Side-chain choices in a nanobody aimed at the flagellar protein FliT

Target, flagellar protein FliT from Gammaproteobacteria (possibly one domain of it): MQLAKKAELCQKLREKIDLLLESESYDIELVVALNDQLGQLLVQAVDPSEDVEQHALFLQQNLDWLKVSMAKLSKEKDAVAVSMLQVQKGRRAKHSYTQHN
Starting nanobody, numbered sequentially along the chain: QVQLVESGGGLVQAGDSLRLSCAASGRTVVAFADGWFRQALGKEREFVAVIRRLDGSTYYTDSVKGRFTISRDNAKNTVYLQMNSLKPEDTAVYYCARQTWWTDDDGTYEELYDYWGQGTQVTVSS

Folding the sequences together gives this model.
């Protein structure tokens, strides 16, 4: 696949994942599937005719986005764990939830 | 690893309805598009209908618009093709297919589909 077309597809994949992650109850299966596809595109062999520096920049941009996205998912899982702990404490009287954006 | 099995084909009269089903089994591989194609005797296989997973959008070939409806039951991992007002020219082997690699295309090209069923015969007599 030509680098320019691969970069466009990867950008669209990132946009789809970002939209799903903004949902209050996103479909984890879809996010994982889109992310797996992004990962597969990033590990494809480099065409010897391609500009090595442009390919490296393309990879770095996508890897940086992946790092940020994985941190978001970990933060959301931590928020869910806190909510569950608050529910457990609330068995004595009442409970509260922490809202996350 | 995904196996697709079509069902619901048969011999019917012109004007009748049929509902085709496509059940998928095996690992939980996400399908980004589910499509139906058909091949009449001596003809090339042609696109019939597609439903896309992310936004639920559908597309149909012109000759079936208003008569055929594609739908999906995510809980059963099954895709349906409701065929109403059937005509003799709808006679063909019908194949379901799945695209497990997301693209920005509308899903009408055979090359986008990496899994195919064995096909089910639909015959419409005058």
């Amino acid at each position: 696949m030509q680098l320019a077309k691969k970069a466009e597809l990867c950008q669209k994949l990132r946009e789809k994942i970002d939209l799903l992650l903004e949902s209050e109850s996103y479909d984890i299966e879809l996010v994982v599937a889109l992310n797996d596809q992004l990962g597969q595109l990033l590990v494809q062999a480099v065409d010897p005719s391609e500009d090595v520096e442009q390919h490296a920049l393309f990879l770095q941009q996508n890897l940086d986005w992946l790092k940020v996205s994985m941190a978001k998912l970990s933060k959301e899982k931590d928020a869910v764990a806190v909510s569950m702990l608050q529910v457990q404490k609330g068995r004595r009287a009442k409970h509260s939830y922490t809202q996350h954006n | 690893q995904v196996q697709l099995v079509e069902s619901g084909g048969g011999l019917v009269q012109a004007g009748d309805s049929l509902r085709l089903s496509c059940a998928a089994s095996g690992r939980t591989v996400v399908a980004f598009a589910d499509g139906w194609f058909r091949q009449a005797l001596g003809k090339e296989r042609e696109f019939v209908a597609v439903i896309r997973r992310l936004d639920g959008s559908t597309y149909y070939t012109d000759s079936v618009k208003g008569r055929f409806t594609i739908s999906r039951d995510n809980a059963k991992n099954t895709v349906y093709l409701q065929m109403n007002s059937l005509k003799p020219e709808d006679t063909a082997v019908y194949y379901c297919a799945r695209q497990t690699w997301w693209t920005d295309d509308d899903g009408t090209y055979e090359e986008l589909y990496d899994y195919w069923g064995q096909g089910t015969q639909v015959t419409v007599s005058s």
Every structure and binding effect described here was computed, not measured, so treat them all as predictions rather than laboratory results.

The first candidate put methionine in place of Phe32 and arginine in place of Asp104. Phe32, in CDR1, had packed against the target's Ala33 and Leu34; Asp104, in CDR3, had packed on the target's Lys12 and formed a salt bridge with it. The pair was a far poorer predicted binder, so the starting design remained the parent. The model could not place either new side chain with confidence. A likely factor is charge: arginine and Lys12 are both positive and should repel.

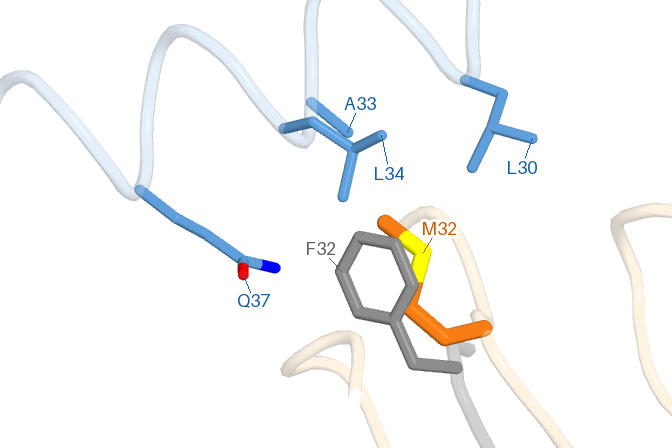
Methionine in place of Phe32, with the target's Leu30, Ala33, Leu34 and Gln37; the old side chain is gray, the new one orange and the target blue. Throughout, dashed lines are the polar contacts of just the one model drawn; the text counts only contacts that most of the models share.

Another candidate combined tyrosine in place of Phe32 with alanine in place of Asp104, touching the same hydrophobic patch and the same lysine. It ranked worse than the parent, which was kept. Neither replacement had a reliable modelled position. Alanine has no charge to offer Lys12, which may have contributed, but the two changes cannot be separated.

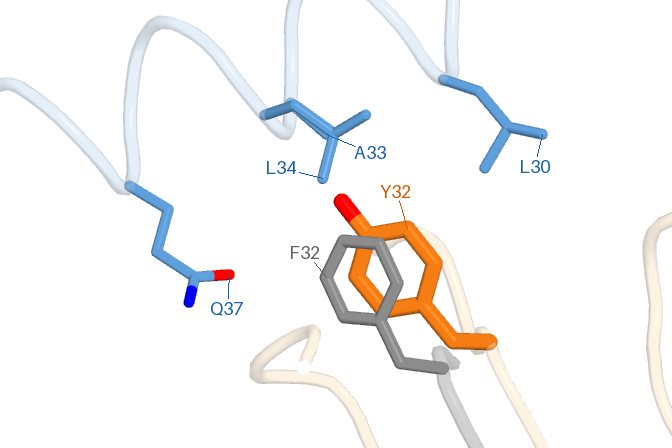
Tyrosine in place of Phe32, with the target's Leu30, Ala33, Leu34 and Gln37.

Methionine in place of Phe32 then came back, this time with glutamine in place of Asp104. The residues being removed had the contacts already described. Predicted binding was weaker, and the parent stood. Again the model gave no trustworthy placement for the new side chains. This loss was smaller than the one with methionine and arginine. Since only residue 104 differs between those two candidates, neutral glutamine looks less harmful there than positive arginine, as expected opposite a lysine.

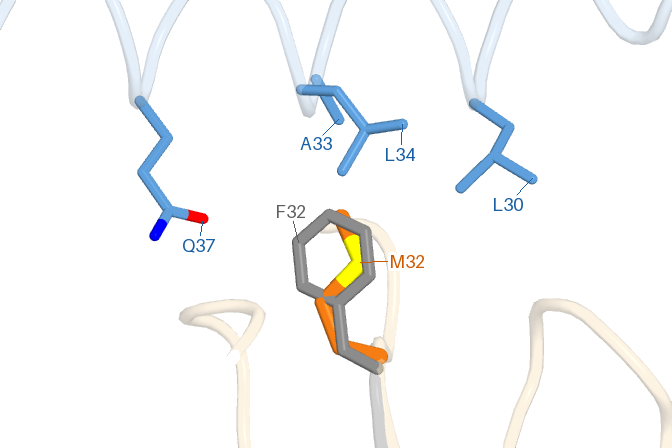
Methionine in place of Phe32, with the target's Leu30, Ala33, Leu34 and Gln37.

The following candidate carried phenylalanine in place of Val30 and phenylalanine in place of Asp55. Val30, in CDR1, had packed on the target's Glu29 and Ala33, while Asp55, in CDR2, had no lasting contact with the target. This pair was a better predicted binder and became the parent. Phe30 kept both of valine's contacts and added the target's Leu30; Phe55 packed on Leu19. The probable reason is more hydrophobic surface against a greasy stretch of helix, though the share due to each phenylalanine is unknown.

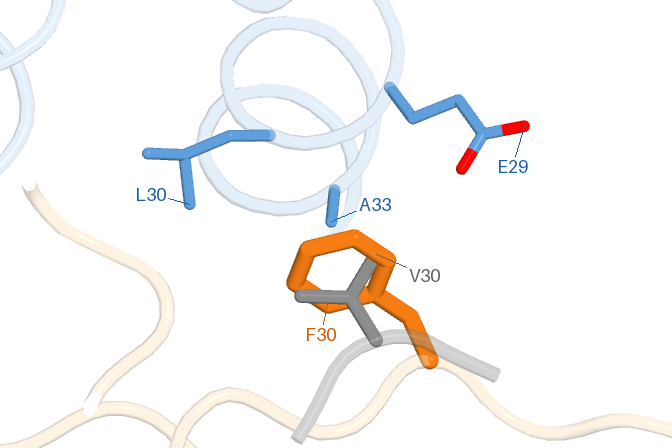
Phenylalanine in place of Val30, with the target's Glu29, Leu30 and Ala33.

On that parent, leucine in place of Phe30 was paired with tyrosine in place of Phe32. Phe30 touched the target's Glu29, Leu30 and Ala33; Phe32 now touched Leu30, Ala33 and Leu34. The predicted effect was strongly negative, and the parent was unchanged. Neither new side chain could be positioned confidently. Both replacements altered neighboring aromatic residues in CDR1, and losing that combined hydrophobic surface is a reasonable suspicion, no more.

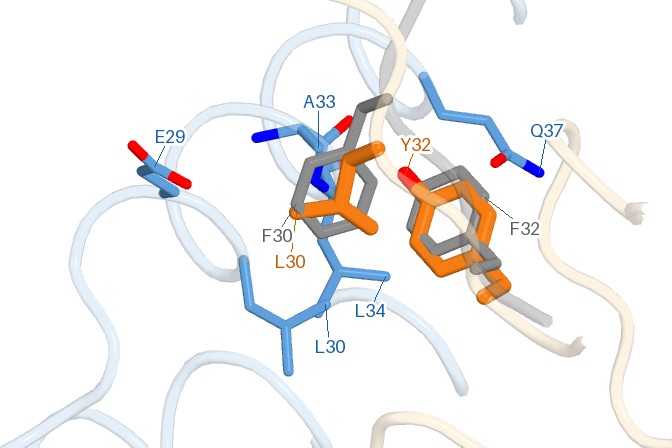
Leucine in place of Phe30 and tyrosine in place of Phe32, with the target's Glu29, Leu30, Ala33, Leu34 and Gln37.

Two CDR2 replacements came next: lysine in place of Arg52, which had no steady contact with the target, and alanine in place of Leu54, which packed on the target's Lys16, Leu20 and Leu30. The candidate was predicted to strengthen binding, and both changes were carried into the parent. Lys52 still made no steady contact, and Ala54 only grazed Lys16 and Leu30. Phe55 gained a contact with Leu20, but Trp102 lost Leu9 and Asp104 lost its salt bridge with Lys12. On balance the contacts do not explain the gain; a smaller residue 54 may simply leave Phe55 more room.

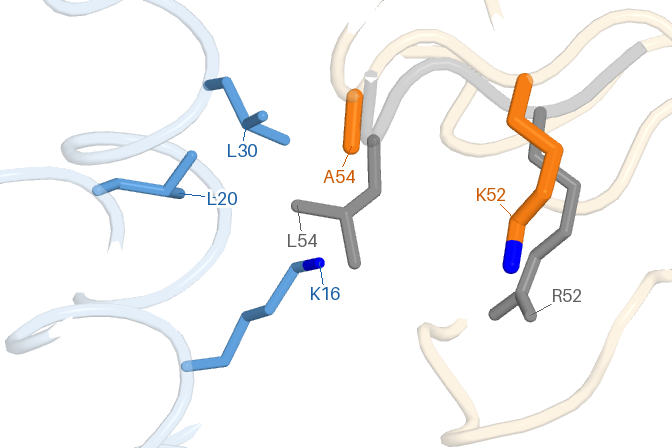
Alanine in place of Leu54 and lysine in place of Arg52, with the target's Lys16, Leu20 and Leu30.

Leucine in place of Arg53 was then tried with methionine in place of Ala54. Arg53, also in CDR2, formed salt bridges with the target's Asp27 and Glu29 and packed on its Leu30; Ala54 made only its slight contacts. This candidate ranked far worse, leaving the parent as it was. No dependable position emerged for either side chain. Leucine cannot pair with two acidic residues, which probably accounts for part of the drop.

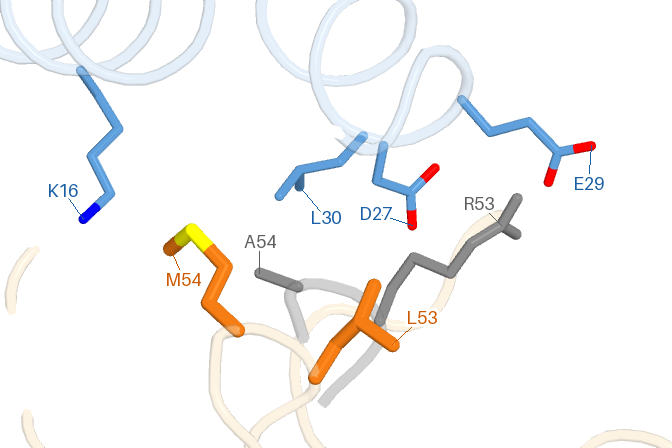
Leucine in place of Arg53 and methionine in place of Ala54, with the target's Lys16, Asp27, Glu29 and Leu30.

Next, tyrosine in place of Phe32 was joined by leucine in place of Ala54, which restored the original residue 54. Phe32 packed on the target's Leu30, Ala33 and Leu34, and Ala54 made little contact. The result was a poorer predicted binder, and the parent held. Yet the contact list grew: Tyr32 kept its packing and its side chain hydrogen-bonded to the backbone of Ala33 and Leu34, Leu54 regained Lys16, Leu20 and Leu30, Trp102 regained Leu9, and Asp104 regained its salt bridge. More contacts did not mean a better prediction. One possibility is that tyrosine's polar hydroxyl is costly in a hydrophobic spot.

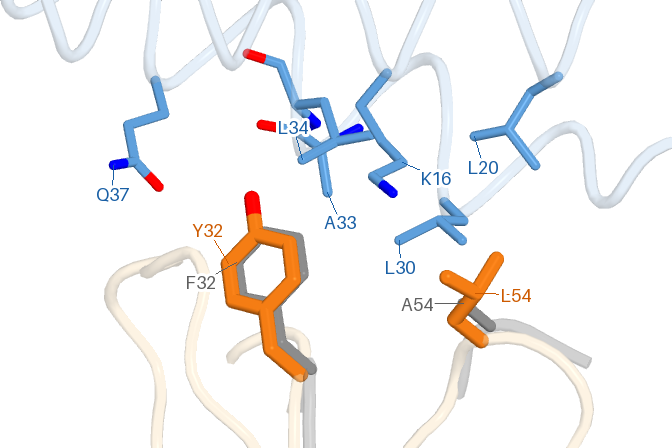
Tyrosine in place of Phe32 and leucine in place of Ala54, with the target's Lys16, Leu20, Leu30, Ala33, Leu34 and Gln37.

A further candidate had tyrosine in place of Phe30 and glutamate in place of Arg53. Phe30 packed on the target's Glu29, Leu30 and Ala33, and Arg53 held its two salt bridges and its packing on Leu30. Predicted binding was much weaker, so neither replacement was kept. Tyr30 retained the packing and added a hydrogen bond to Asp27, whereas Glu53 kept only Leu30, and Phe55 lost Leu20. Placing a negative charge near Asp27 and Glu29 is the likeliest problem.

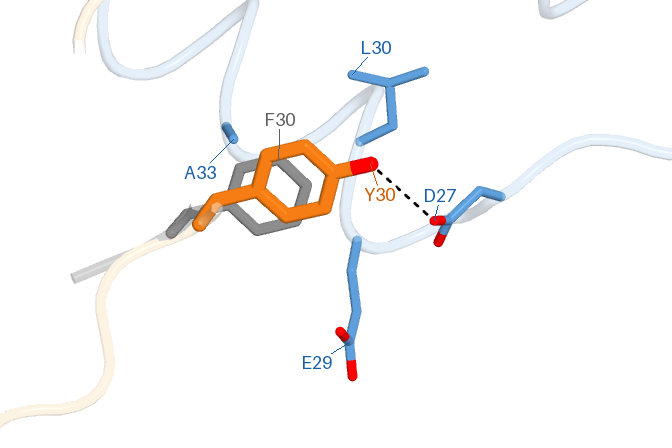
Tyrosine in place of Phe30, with the target's Asp27, Glu29, Leu30 and Ala33.

Valine in place of Phe32 and tyrosine in place of Ala54 were tested together. The first removed an aromatic ring from the target's Leu30, Ala33 and Leu34; the second put a large side chain where alanine had just brushed Lys16 and Leu30. The computed outcome was far worse, and the parent stayed. The modelled positions of both were too uncertain to interpret. Valine offers less surface than phenylalanine, which may matter here, but tyrosine could be equally responsible.

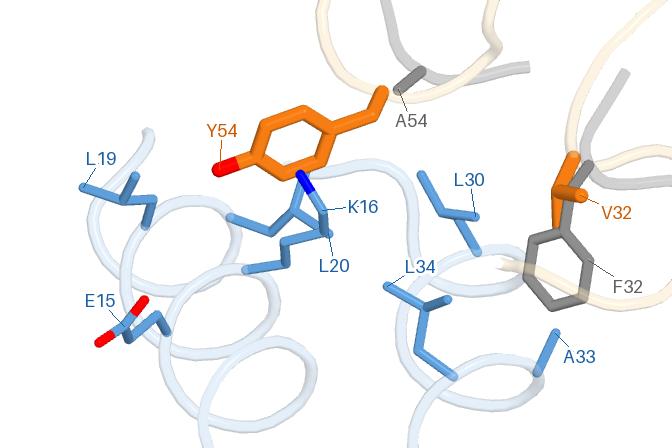
Tyrosine in place of Ala54 and valine in place of Phe32, with the target's Glu15, Lys16, Leu19, Leu20, Leu30, Ala33 and Leu34.

Then came asparagine in place of Arg53 with valine in place of Phe55. Arg53 had its salt bridges to the target's Asp27 and Glu29 and its packing on Leu30; Phe55 packed on Leu20. Together they were predicted to weaken binding severely, and the parent was retained. Neither Asn53 nor Val55 kept a steady contact. Asparagine is neutral and valine is smaller than phenylalanine, so both losses make chemical sense.

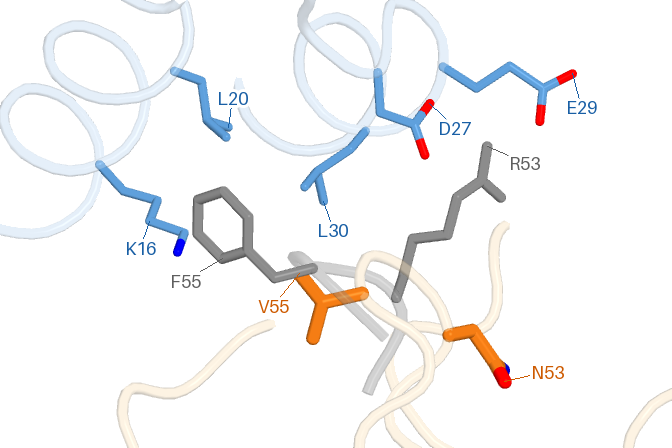
Asparagine in place of Arg53 and valine in place of Phe55, with the target's Lys16, Leu20, Asp27, Glu29 and Leu30.

Leucine in place of Phe30 returned, now with tyrosine in place of Phe55. The old residues packed on the target's Glu29, Leu30 and Ala33, and on Leu20, respectively. The predicted effect was essentially nil, and the parent was not replaced. Leu30 of the binder and Tyr55 kept all of those contacts, which fits the flat result, though two small opposing effects could also cancel.

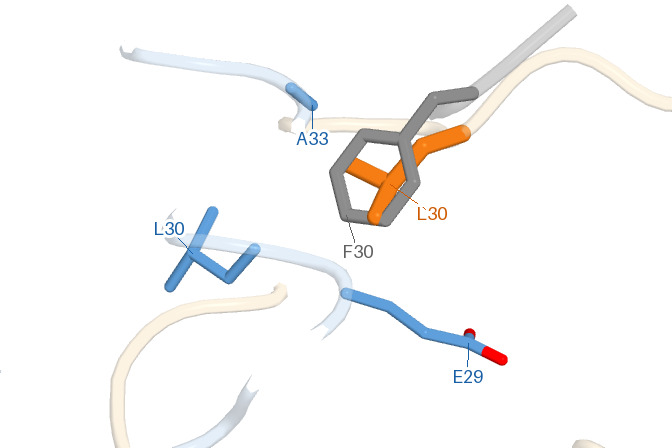
Leucine in place of Phe30, with the target's Glu29, Leu30 and Ala33.

Serine in place of Ala31, in CDR1, was combined with glutamine in place of Asp114, in CDR3. Neither original residue had a steady contact with the target. The candidate ranked better and became the parent with both changes. The new side chains made no steady contact either, so the interface offers no explanation for the gain.

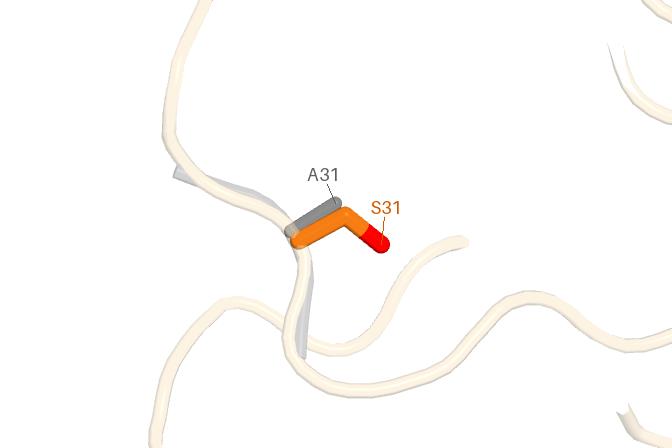
Serine in place of Ala31, with no target residue close enough to be drawn.

Tyrosine in place of Trp101 was paired with proline in place of Glu110, both in CDR3. Trp101 packed on the target's Gln37, Gln40 and Leu41; Glu110 touched nothing steadily. The predicted ranking hardly moved, and the parent stayed in place. Tyr101 packed on Leu9 and Gln37 instead, and Pro110 made no steady contact. Another aromatic ring seems able to find a comparable resting place.

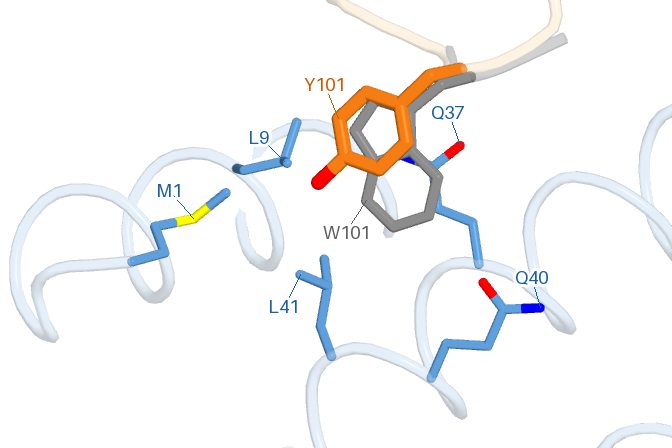
Tyrosine in place of Trp101, with the target's Met1, Leu9, Gln37, Gln40 and Leu41.

Serine in place of Phe32 went in with tryptophan in place of Phe55. Phe32 packed on the target's Leu30, Ala33 and Leu34, and Phe55 on Leu19 and Leu20. This was a far poorer predicted binder, and the parent was kept. Ser32 lost all steady contact, while Trp55 held both leucines. The small, polar serine is therefore the more likely culprit, though tryptophan is not cleared.

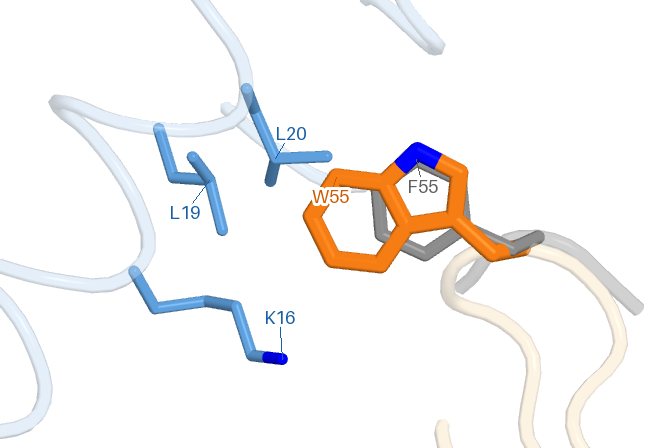
Tryptophan in place of Phe55, with the target's Lys16, Leu19 and Leu20.

Tyrosine in place of Trp101 was also tried with serine in place of Tyr109, a CDR3 residue without steady target contact. Trp101 had the same three contacts as before. Predicted binding was about level with the parent, which did not change. Tyr101 again packed on Leu9 and Gln37, and Ser109 touched nothing steadily, consistent with tyrosine being tolerated at 101.

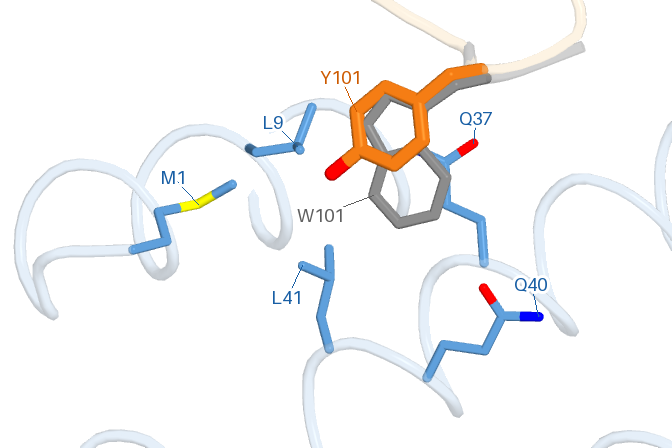
Tyrosine in place of Trp101, with the target's Met1, Leu9, Gln37, Gln40 and Leu41.

Methionine in place of Phe30 was combined with tryptophan in place of Phe32. The phenylalanines packed on the target's Glu29, Leu30 and Ala33, and on Leu30, Ala33 and Leu34. The pair ranked far worse, so the parent survived. Both newcomers kept every one of those contacts, so the contacts do not explain the drop; tryptophan's extra bulk is one possible cause.

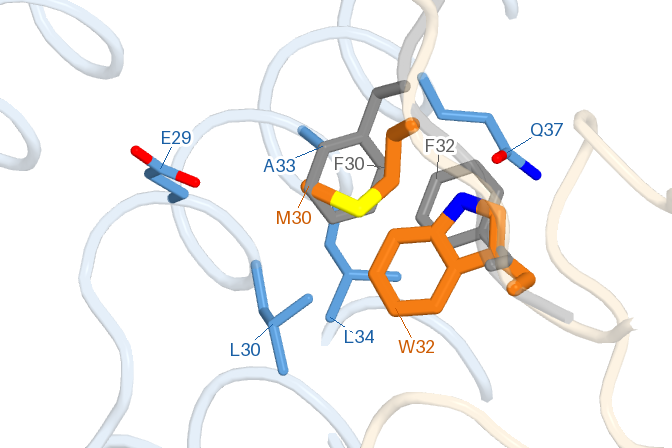
Tryptophan in place of Phe32 and methionine in place of Phe30, with the target's Glu29, Leu30, Ala33, Leu34 and Gln37.

The overall best was therefore the parent carrying Phe30, Ser31, Lys52, Ala54, Phe55 and Gln114, predicted to be a far better binder than the starting design: QVQLVESGGGLVQAGDSLRLSCAASGRTVFSFADGWFRQALGKEREFVAVIKRAFGSTYYTDSVKGRFTISRDNAKNTVYLQMNSLKPEDTAVYYCARQTWWTDDDGTYEELYQYWGQGTQVTVSS

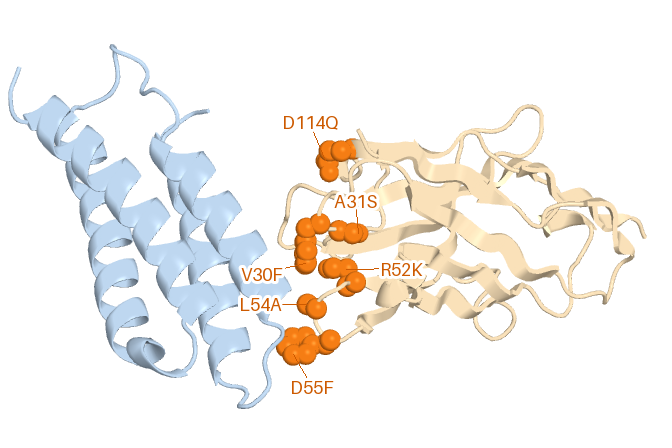
The whole final complex, with the target pale blue, the binder pale orange and the side chains that differ from the start shown as orange spheres.

So what does this target seem to want? The predictions favor hydrophobic side chains from CDR1 and CDR2 against its leucine-rich helices. Keep phenylalanine at 32: methionine, tyrosine, valine, serine and tryptophan all appeared in losing pairs, though never alone. At 30, phenylalanine is favored, and leucine was neutral in one pair. At 55, an aromatic residue looks best; tyrosine was tolerated alongside Leu30, while valine and tryptophan appeared only in losing pairs.

Arg53 should stay positive to face the target's Asp27 and Glu29; leucine, glutamate and asparagine all came with large predicted losses, again in pairs. Keep residue 54 small, since leucine, methionine and tyrosine did poorly there in company. At 101, tryptophan or tyrosine will do. Trp102 packs widely and its backbone hydrogen-bonds to Gln37, but it was never varied, so leaving it alone is caution rather than a tested lesson. At 104, avoid a positive charge near Lys12; aspartate is the safest choice, even though its salt bridge is absent from the best design. Finally, don't judge by contact counts alone: some gains came without new contacts, and some losses kept them all.